# A minibinder for a DinB family protein

The starting design was a minibinder of 74 residues, set against two helical stretches of a DinB family protein from Chitinophaga. All structures and binding outcomes described here were computed, and none was measured in an assay.

Target, possibly one domain of the protein: MLNKILPALFDIAIDALKEEIKLYETEAAIWKVAPGIANSGGNLCLHLCGNIRHFVGAVLGDTGYQRDRPYEFAAKDLPRSVLLEAIEDTRKTIATVIPTLSDELLVADFKDNPMNQPMTYGTFVTHLYGHFRYHTGQINYHRRLIK

Starting design: SPPGMSPKETLAMFELRYSQIVRVVREYKAREAAEAAGDEDAAVSEEEIAAVELTDEDEKLISVILMAAFGYNQ

Predicted complex (target, then binder):
């Protein structure tokens, strides 16, 4: 069940992130920071795309994606179209990989998981979904407060 | 007063997430039932989706997914 419902839920989450990036009044606002805001919406967006393409893509799906996590937080002033393309690439990774994860795998223990605590592959992928929605919420608030 | 959302906005977001997850689970179960009945080509109607009876296990899964989406770093 999880290998069918998570792709559908991720598709909704991807649409929400894409809409947030489109709704910024200016491209410059995507990259602004202010006192009390450590990460711009643009950097959070790159982080979400890199996170999913690494764990769903490279780790679970053997896609060969090479993550550059420092770049996710160091990048500035990329065109909005670059972010929208990264979001669509992330959607493709989810749609390609998650449906291939068997029910047997999803209940199996993920011994070398990045959380360094007991969890199944299914719990790990559910965590990735929650993480995605959490940071999309931060992007929503960044967009509404930053001019 | 939370960082990011007012209490009213927080409740609305929670309800939206819950309804989305419930809808996706209902659609899956309705399609699974149609396939089991040998009707894998039939489109599942809105009435069929709404009529899906969620088990206790379905409700537990919905809650886990919802809490992951809302309770992260809480």
């Amino acid at each position: 069940m999880l290998n069918k419902i998570l792709p559908a839920l991720f598709d909704i989450a991807i649409d929400a992130l894409k809409e947030e990036i489109k709704l910024y009044e200016t491209e410059a606002a995507i990259w602004k920071v202010a006192p009390g805001i450590a990460n711009s919406g643009g950097n959070l967006c790159l982080h979400l795309c890199g996170n999913i393409r690494h764990f769903v893509g490279a780790v679970l799906g053997d896609t060969g994606y090479q993550r550059d996590r420092p770049y996710e937080f160091a990048a500035k002033d990329l065109p909005r179209s670059v972010l929208l393309e990264a979001i669509e690439d992330t959607r493709k990774t989810i749609a390609t990989v998650i449906p291939t994860l068997s029910d047997e795998l999803l209940v199996a223990d993920f011994k070398d998981n990045p959380m360094n605590q007991p969890m199944t592959y299914g719990t790990f992928v559910t965590h990735l979904y929650g993480h995605f929605r959490y940071h999309t919420g931060q992007i929503n608030y960044h967009r509404r407060l930053i001019k | 007063s939370p960082p990011g959302m007012s209490p009213k906005e927080t409740l609305a977001m929670f309800e939206l997430r819950y309804s989305q997850i419930v809808r996706v689970v209902r659609e899956y179960k309705a399609r699974e039932a149609a396939e089991a009945a040998g009707d894998e080509d039939a489109a599942v109607s809105e009435e069929e989706i709404a009529a899906v009876e969620l088990t206790d296990e379905d409700e537990k899964l919905i809650s886990v997914i919802l809490m992951a989406a809302f309770g992260y770093n809480q």

From the binder's first helix, Q20, I21, V24 and Y28 covered the target's N-terminal stretch, M1 to I12, while R17 lay against target R133. From its third helix, L61, I65, A68 and A69 spanned target I5, L9, T126, Y129 and R133. Binder Y72 and N73, in the following loop, both reached target Y134.

Each candidate changed binder positions in the parent, the best design so far, and was compared with it. Unless its changes were carried forward, the parent stayed as it was.

## 1. Positions 3 and 61

The first candidate changed P to L at position 3, which grazed target Y141, and L to F at position 61, which rested on target I5. The pair was predicted to harm binding. L3 reached target G36, and F61 spread over target M1, L2 and I5, so the added contacts did not explain the loss.

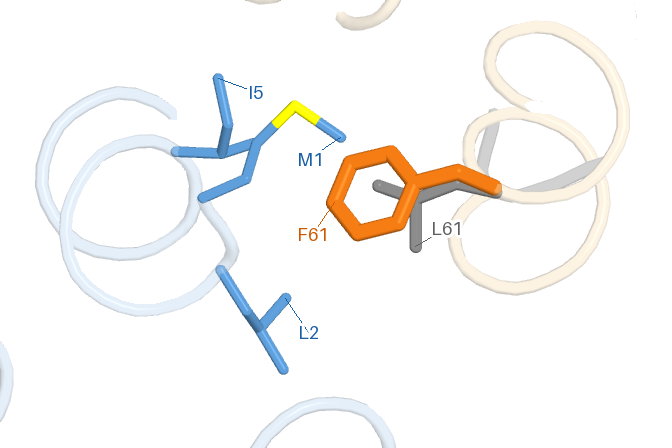
L to F at position 61 beside target M1, L2 and I5, with the old side chain gray, the new one orange and target residues blue. Only one of the repeated predictions is pictured each time, with dashes for its possible hydrogen bonds; some don't hold up in repeat predictions, and the text doesn't count them.

## 2. Positions 21 and 65

I to F at position 21 accompanied I to W at position 65. Both isoleucines had touched target L9, and I65 also target Y129. Carrying these changes, the binder was predicted to bind far worse than the parent. It could not be placed reliably, perhaps because the rings crowded a closely fitted hydrophobic patch.

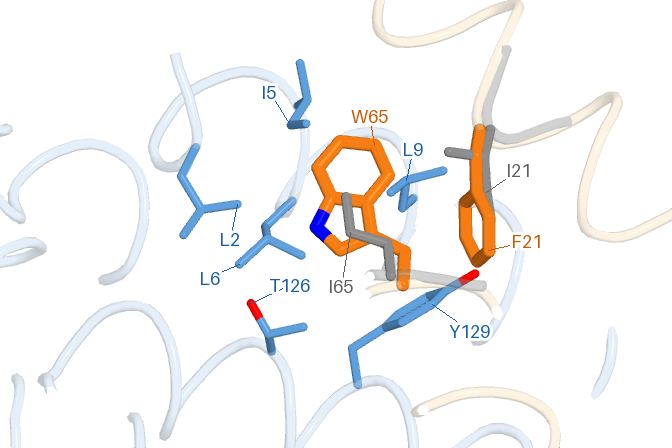
I to F at position 21 and I to W at position 65, overlaid on the parent's pose near target L9 and Y129.

## 3. Positions 58 and 64

D to R at position 58 and V to I at position 64 replaced residues that only brushed target M1 and T126, respectively. Together they made predicted binding much weaker. No dependable pose emerged, a result those marginal contacts did not explain.

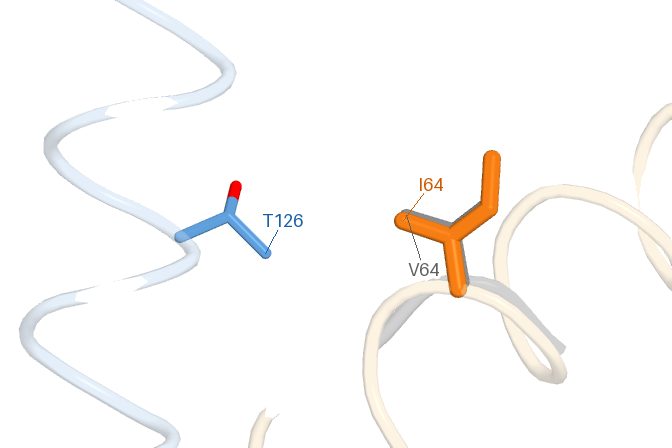
V to I at position 64 beside target T126.

## 4. Positions 9 and 24

This candidate changed E to A at position 9, which skimmed target R144, and V to R at position 24, nestled among target I5, A8 and L9. For predicted binding, the combination was very harmful. A9 made no lasting contact, while R24 kept valine's neighbours, probably at the cost of placing charge on a nonpolar surface.

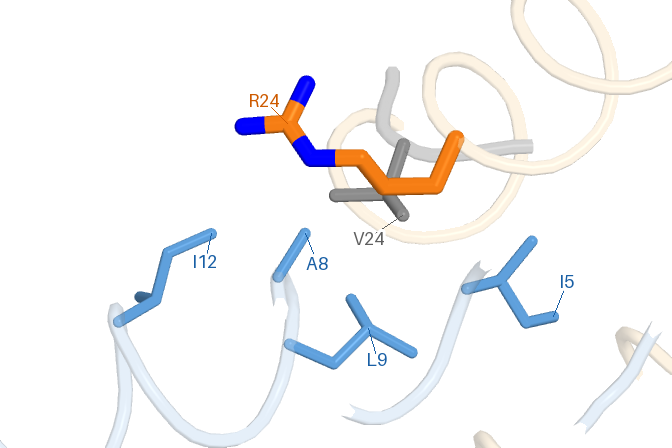
V to R at position 24 among target I5, A8, L9 and I12.

## 5. Positions 21 and 28

I to W at position 21, next to target L9, came with Y to D at position 28, which covered target M1, K4 and I5. This binder was expected to bind far worse than the parent, and its placement was uncertain. Tryptophan may have been too bulky, or aspartate too small and polar to replace the ring.

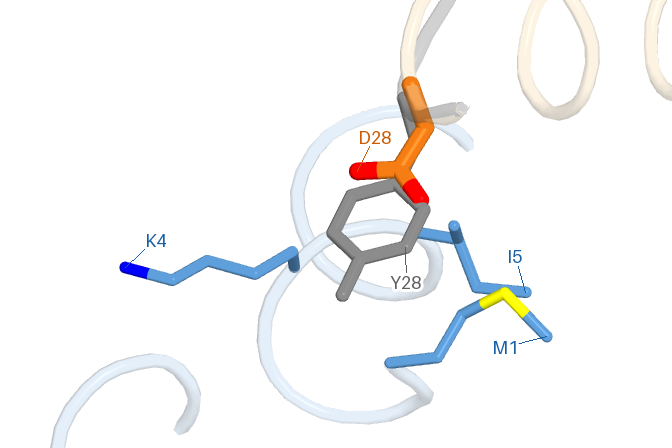
Y to D at position 28, overlaid on the parent's pose near target M1, K4 and I5.

## 6. Positions 58 and 65

The changes were D to E at position 58, marginally touching target M1, and I to V at position 65, against target L9 and Y129. They weakened modelled binding. Binder E58 and V25 settled onto target M1, but V65 retained only target Y129, suggesting that valine was too short to bridge the two target helices.

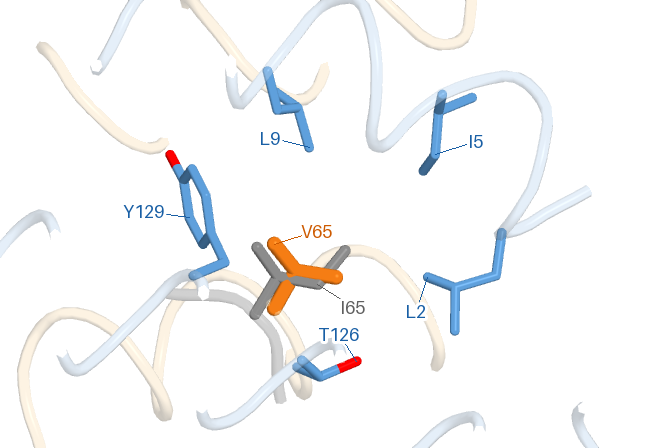
I to V at position 65 near target L9 and Y129.

## 7. Positions 25 and 69

V to Y at position 25, which grazed target I5, was paired with A to L at position 69, which met target R133. The predicted effect on binding was harmful. Y25 leaned on target I5 and L69 added target Y129. These gains left the result unexplained, although either larger side chain may have strained the fit.

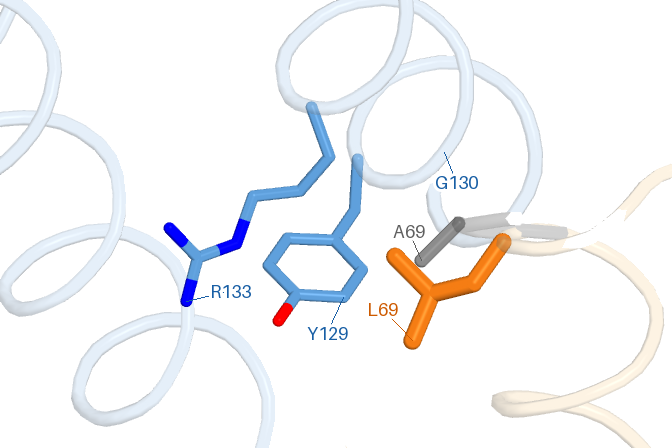
A to L at position 69 beside target Y129, G130 and R133.

## 8. Positions 17 and 20

R to S at position 17 replaced an arginine close to target R133, and Q to E at position 20 altered a residue lying on target I12. With both, the binder was predicted to bind better than the parent, and they were carried forward.

S17 only brushed target Y129 and R133, while E20 kept target I12 and formed a salt bridge with R133. Exchanging repulsion for attraction was the likely reason, though neither change was tested alone. The pose also shifted: binder E9 and M13 reached target Y141 and Y134, respectively, I65 moved from target L9 and Y129 to L2, and A69 left target R133.

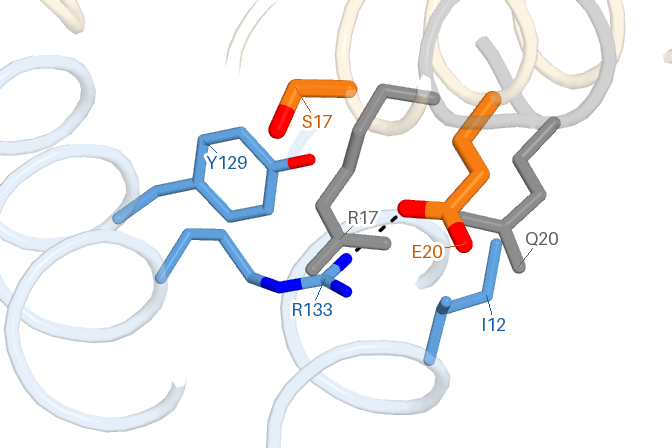
R to S at position 17 and Q to E at position 20 near target I12, Y129 and R133.

## 9. Positions 9 and 65

E to Y at position 9, against target Y141, joined I to V at position 65, against target L2. They made predicted binding weaker. Y9 kept target Y141 and hydrogen-bonded to the backbone of target G137, but V65 traded target L2 for T126, again suggesting insufficient reach. Binder M13 and Q74 also lost their packing against target Y134 and H131, respectively.

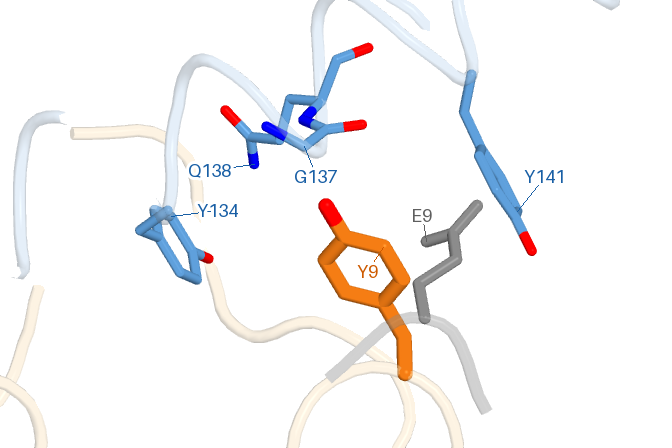
E to Y at position 9 near target G137 and Y141.

## 10. Positions 68 and 69

This candidate changed A to S at position 68, on target T123 and T126, and A to V at position 69, on target Y129. The changes were computed to harm binding. S68 hydrogen-bonded to the backbone of target T126 but left T123, and V69 added target R133. The pose shifted, and although binder L61 and I65 gained contacts, the loss of packing by binder E9, M13 and I21 may have outweighed them.

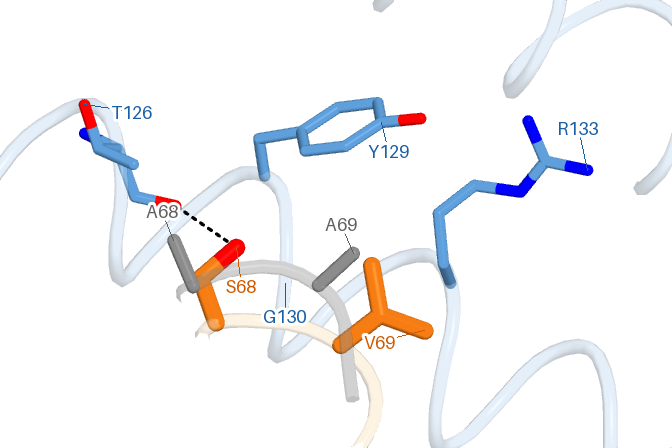
A to S at position 68 and A to V at position 69 near target T126, Y129 and R133, with the parent overlaid on the new pose.

## 11. Positions 65 and 68

I to K at position 65, touching target L2, accompanied A to V at position 68, touching target T123 and T126. The resulting binder was predicted to bind far worse than the parent. No reliable pose was found, plausibly because lysine brought charge into a hydrophobic site or valine overfilled alanine's space.

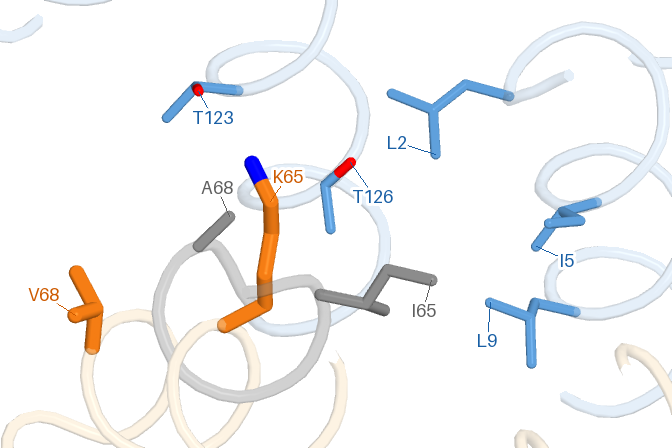
I to K at position 65 and A to V at position 68, overlaid on the parent's pose near target L2, T123 and T126.

## 12. Positions 35 and 72

The changes were E to K at position 35, which skimmed target K4, and Y to V at position 72, which lay across target Q117, M119, T123 and H127. They made modelled binding much weaker. K35 found no stable partner and V72 kept only target H127, so the ring's broad coverage was probably missed. Binder E9, E20 and Q74 lost interactions too.

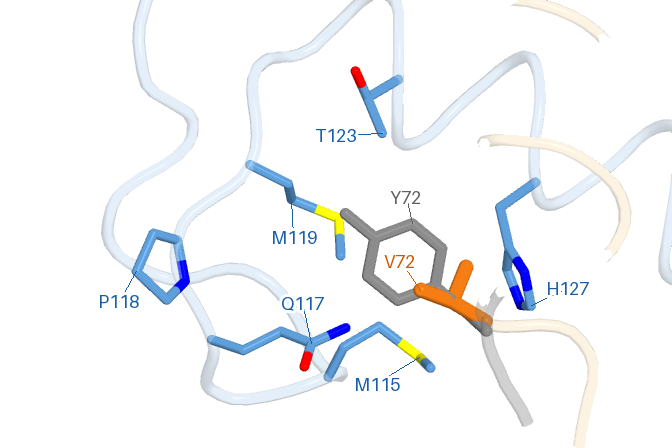
Y to V at position 72 near target Q117, M119, T123 and H127.

## 13. Positions 3 and 69

P to E at position 3, grazing target Q138, came with A to P at position 69, against target Y129. For predicted binding, this was very harmful. E3 brushed target Y141, while P69 met target G130, R133 and Y134 in a shifted pose that separated binder M13 from target Y134. Proline lacks a backbone amide hydrogen and may have distorted the third helix.

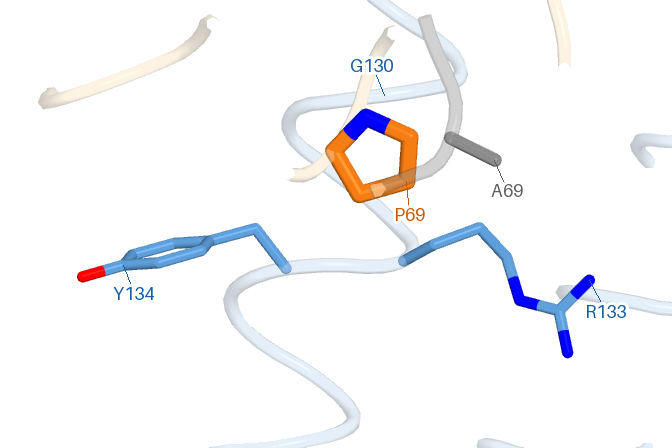
A to P at position 69 near target G130, R133 and Y134, with the parent overlaid on the new pose.

## 14. Positions 17 and 21

S to K at position 17, lightly touching target Y129 and R133, was combined with I to L at position 21, on target L9. This binder was expected to bind worse than the parent. L21 kept target L9, but K17 restored a positive charge beside target R133, a likely source of repulsion. Binder E9 and M13 lost target Y141 and Y134, respectively.

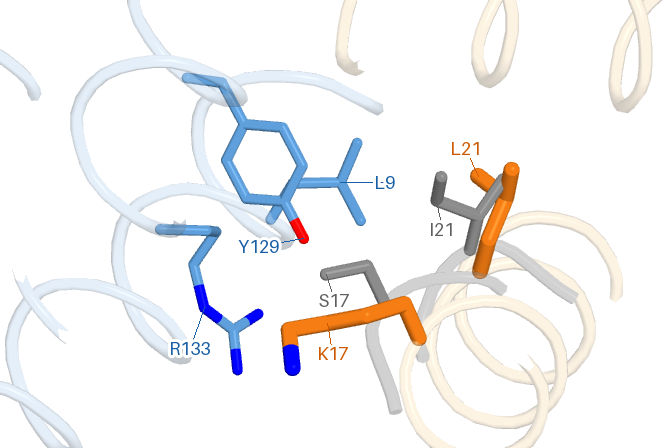
S to K at position 17 and I to L at position 21 near target L9, Y129 and R133.

## 15. Positions 17 and 69

This candidate changed S to L at position 17, at the fringe of target Y129 and R133, and A to V at position 69, on target Y129. The pair made predicted binding stronger and was carried forward.

L17 lay against target R133, plausibly offering nonpolar contact without repulsion. V69 covered target Y129 and G130, while binder F70 lost target G130 and R133. The same valine had featured in candidate 10, so its value was uncertain and may have depended on the accompanying change.

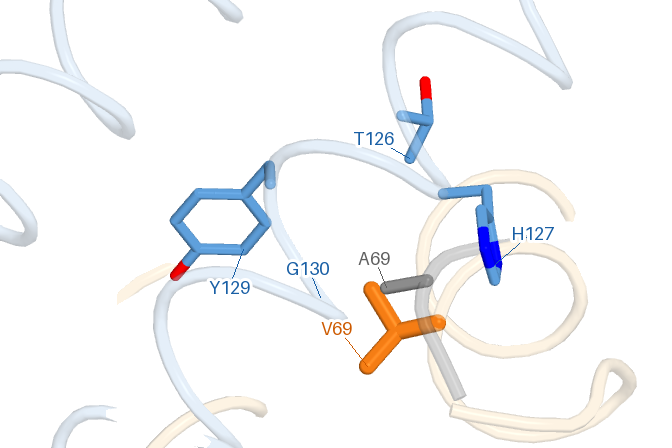
A to V at position 69 near target Y129 and G130.

## 16. Positions 2 and 73

P to I at position 2, which had no persistent target contact, joined N to H at position 73, which brushed target M115 and H127. They were predicted to harm binding. I2 reached target Y134 and H73 only grazed target H127, contacts that offered no clear explanation.

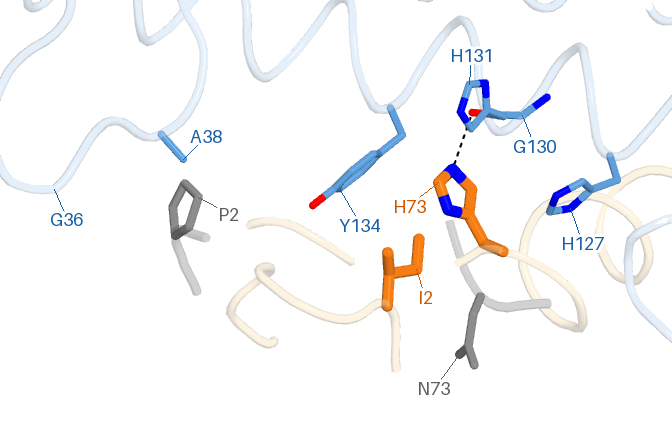
P to I at position 2 and N to H at position 73 near target H127 and Y134.

## 17. Positions 9 and 65

E to N at position 9, which touched and hydrogen-bonded to target Y141, accompanied I to V at position 65, which spanned target L2 and T126. Carrying both, the binder was predicted to bind far worse than the parent. N9 kept the hydrogen bond without the packing, and V65 lost target L2. Both side chains were probably too short.

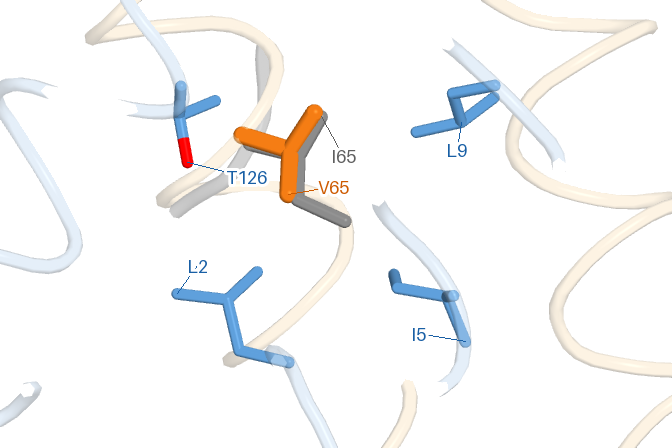
I to V at position 65 near target L2 and T126.

## 18. Positions 5 and 41

The changes were M to F at position 5, resting on target Y134, and D to K at position 41, without a steady target partner. Predicted binding was about the same. F5 extended across target Y134, G137, Q138 and Y141, and K41 stayed unengaged. Binder M13 lost target R133, perhaps offsetting the gain.

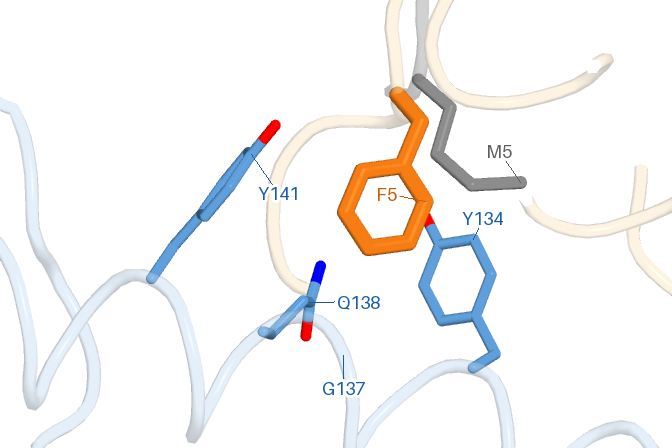
M to F at position 5 beside target Y134, G137, Q138 and Y141.

## 19. Positions 5 and 73

M to F at position 5, on target Y134, was now paired with N to H at position 73, which skimmed target M115 and H127. For modelled binding, this pairing was harmful. F5 and M13 behaved as in candidate 18, and H73 grazed target H127. Comparison with candidates 16 and 18 pointed to the histidine, although its contacts did not show why.

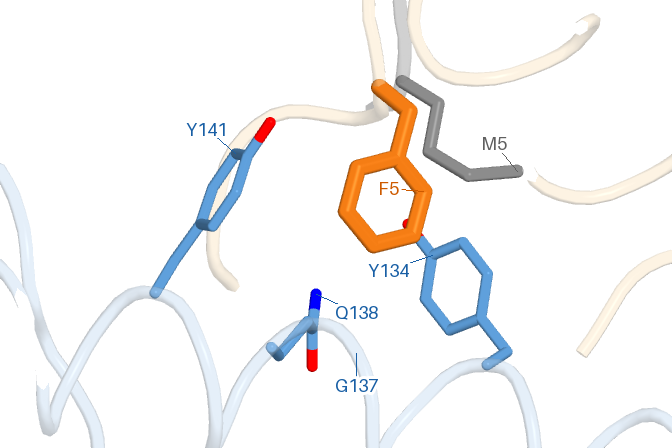
M to F at position 5 near target Y134, G137, Q138 and Y141.

## The final design and what the target favors

The best design was candidate 15: SPPGMSPKETLAMFELLYSEIVRVVREYKAREAAEAAGDEDAAVSEEEIAAVELTDEDEKLISVILMAVFGYNQ

It differed from the start by R to L at position 17, Q to E at position 20 and A to V at position 69. It was predicted to bind far better than the start, with a confidently modelled interface.

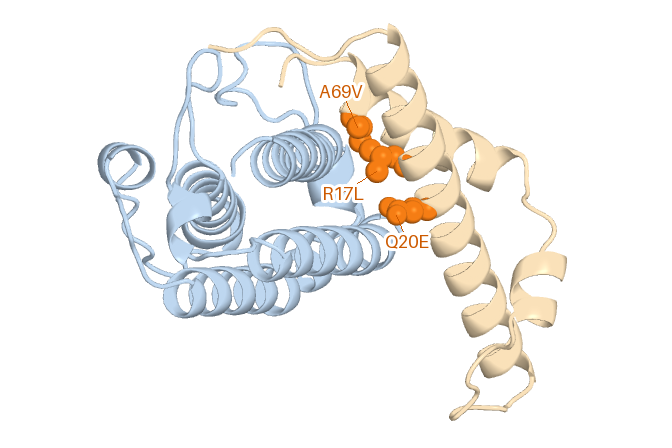
The final complex, with the target pale blue, the binder pale orange and side chains differing from the start as orange spheres.

Because changes came in pairs, the preferences at single positions remained inferences. Around target R133, the predictions favored an uncharged residue at binder position 17, with leucine in the best design, and glutamate at position 20 to supply a salt bridge. Arginine and lysine at position 17 were disfavored.

Over the target's N-terminal helix and nearby T126, they favored medium-sized aliphatic side chains at binder I21, V24, L61 and I65, with the ring of Y28 covering the end. Candidates with aromatics at 21, 61 or 65, charges at 24, 28 or 65, or valine at 65 all had weaker predicted binding.

Along target T123 to G130, the predictions favored a compact alanine at position 68 and alanine or valine, rather than proline, at 69. Binder Y72 supplied a broad aromatic surface toward target M119 and H127, and asparagine was preferred to histidine at 73. Binder M5, M13 and Q74 completed the interface around target Y134, while E9 had the length and polarity to both touch and hydrogen-bond to target Y141. Overall, the predictions favored matched charge and a close fit over added bulk.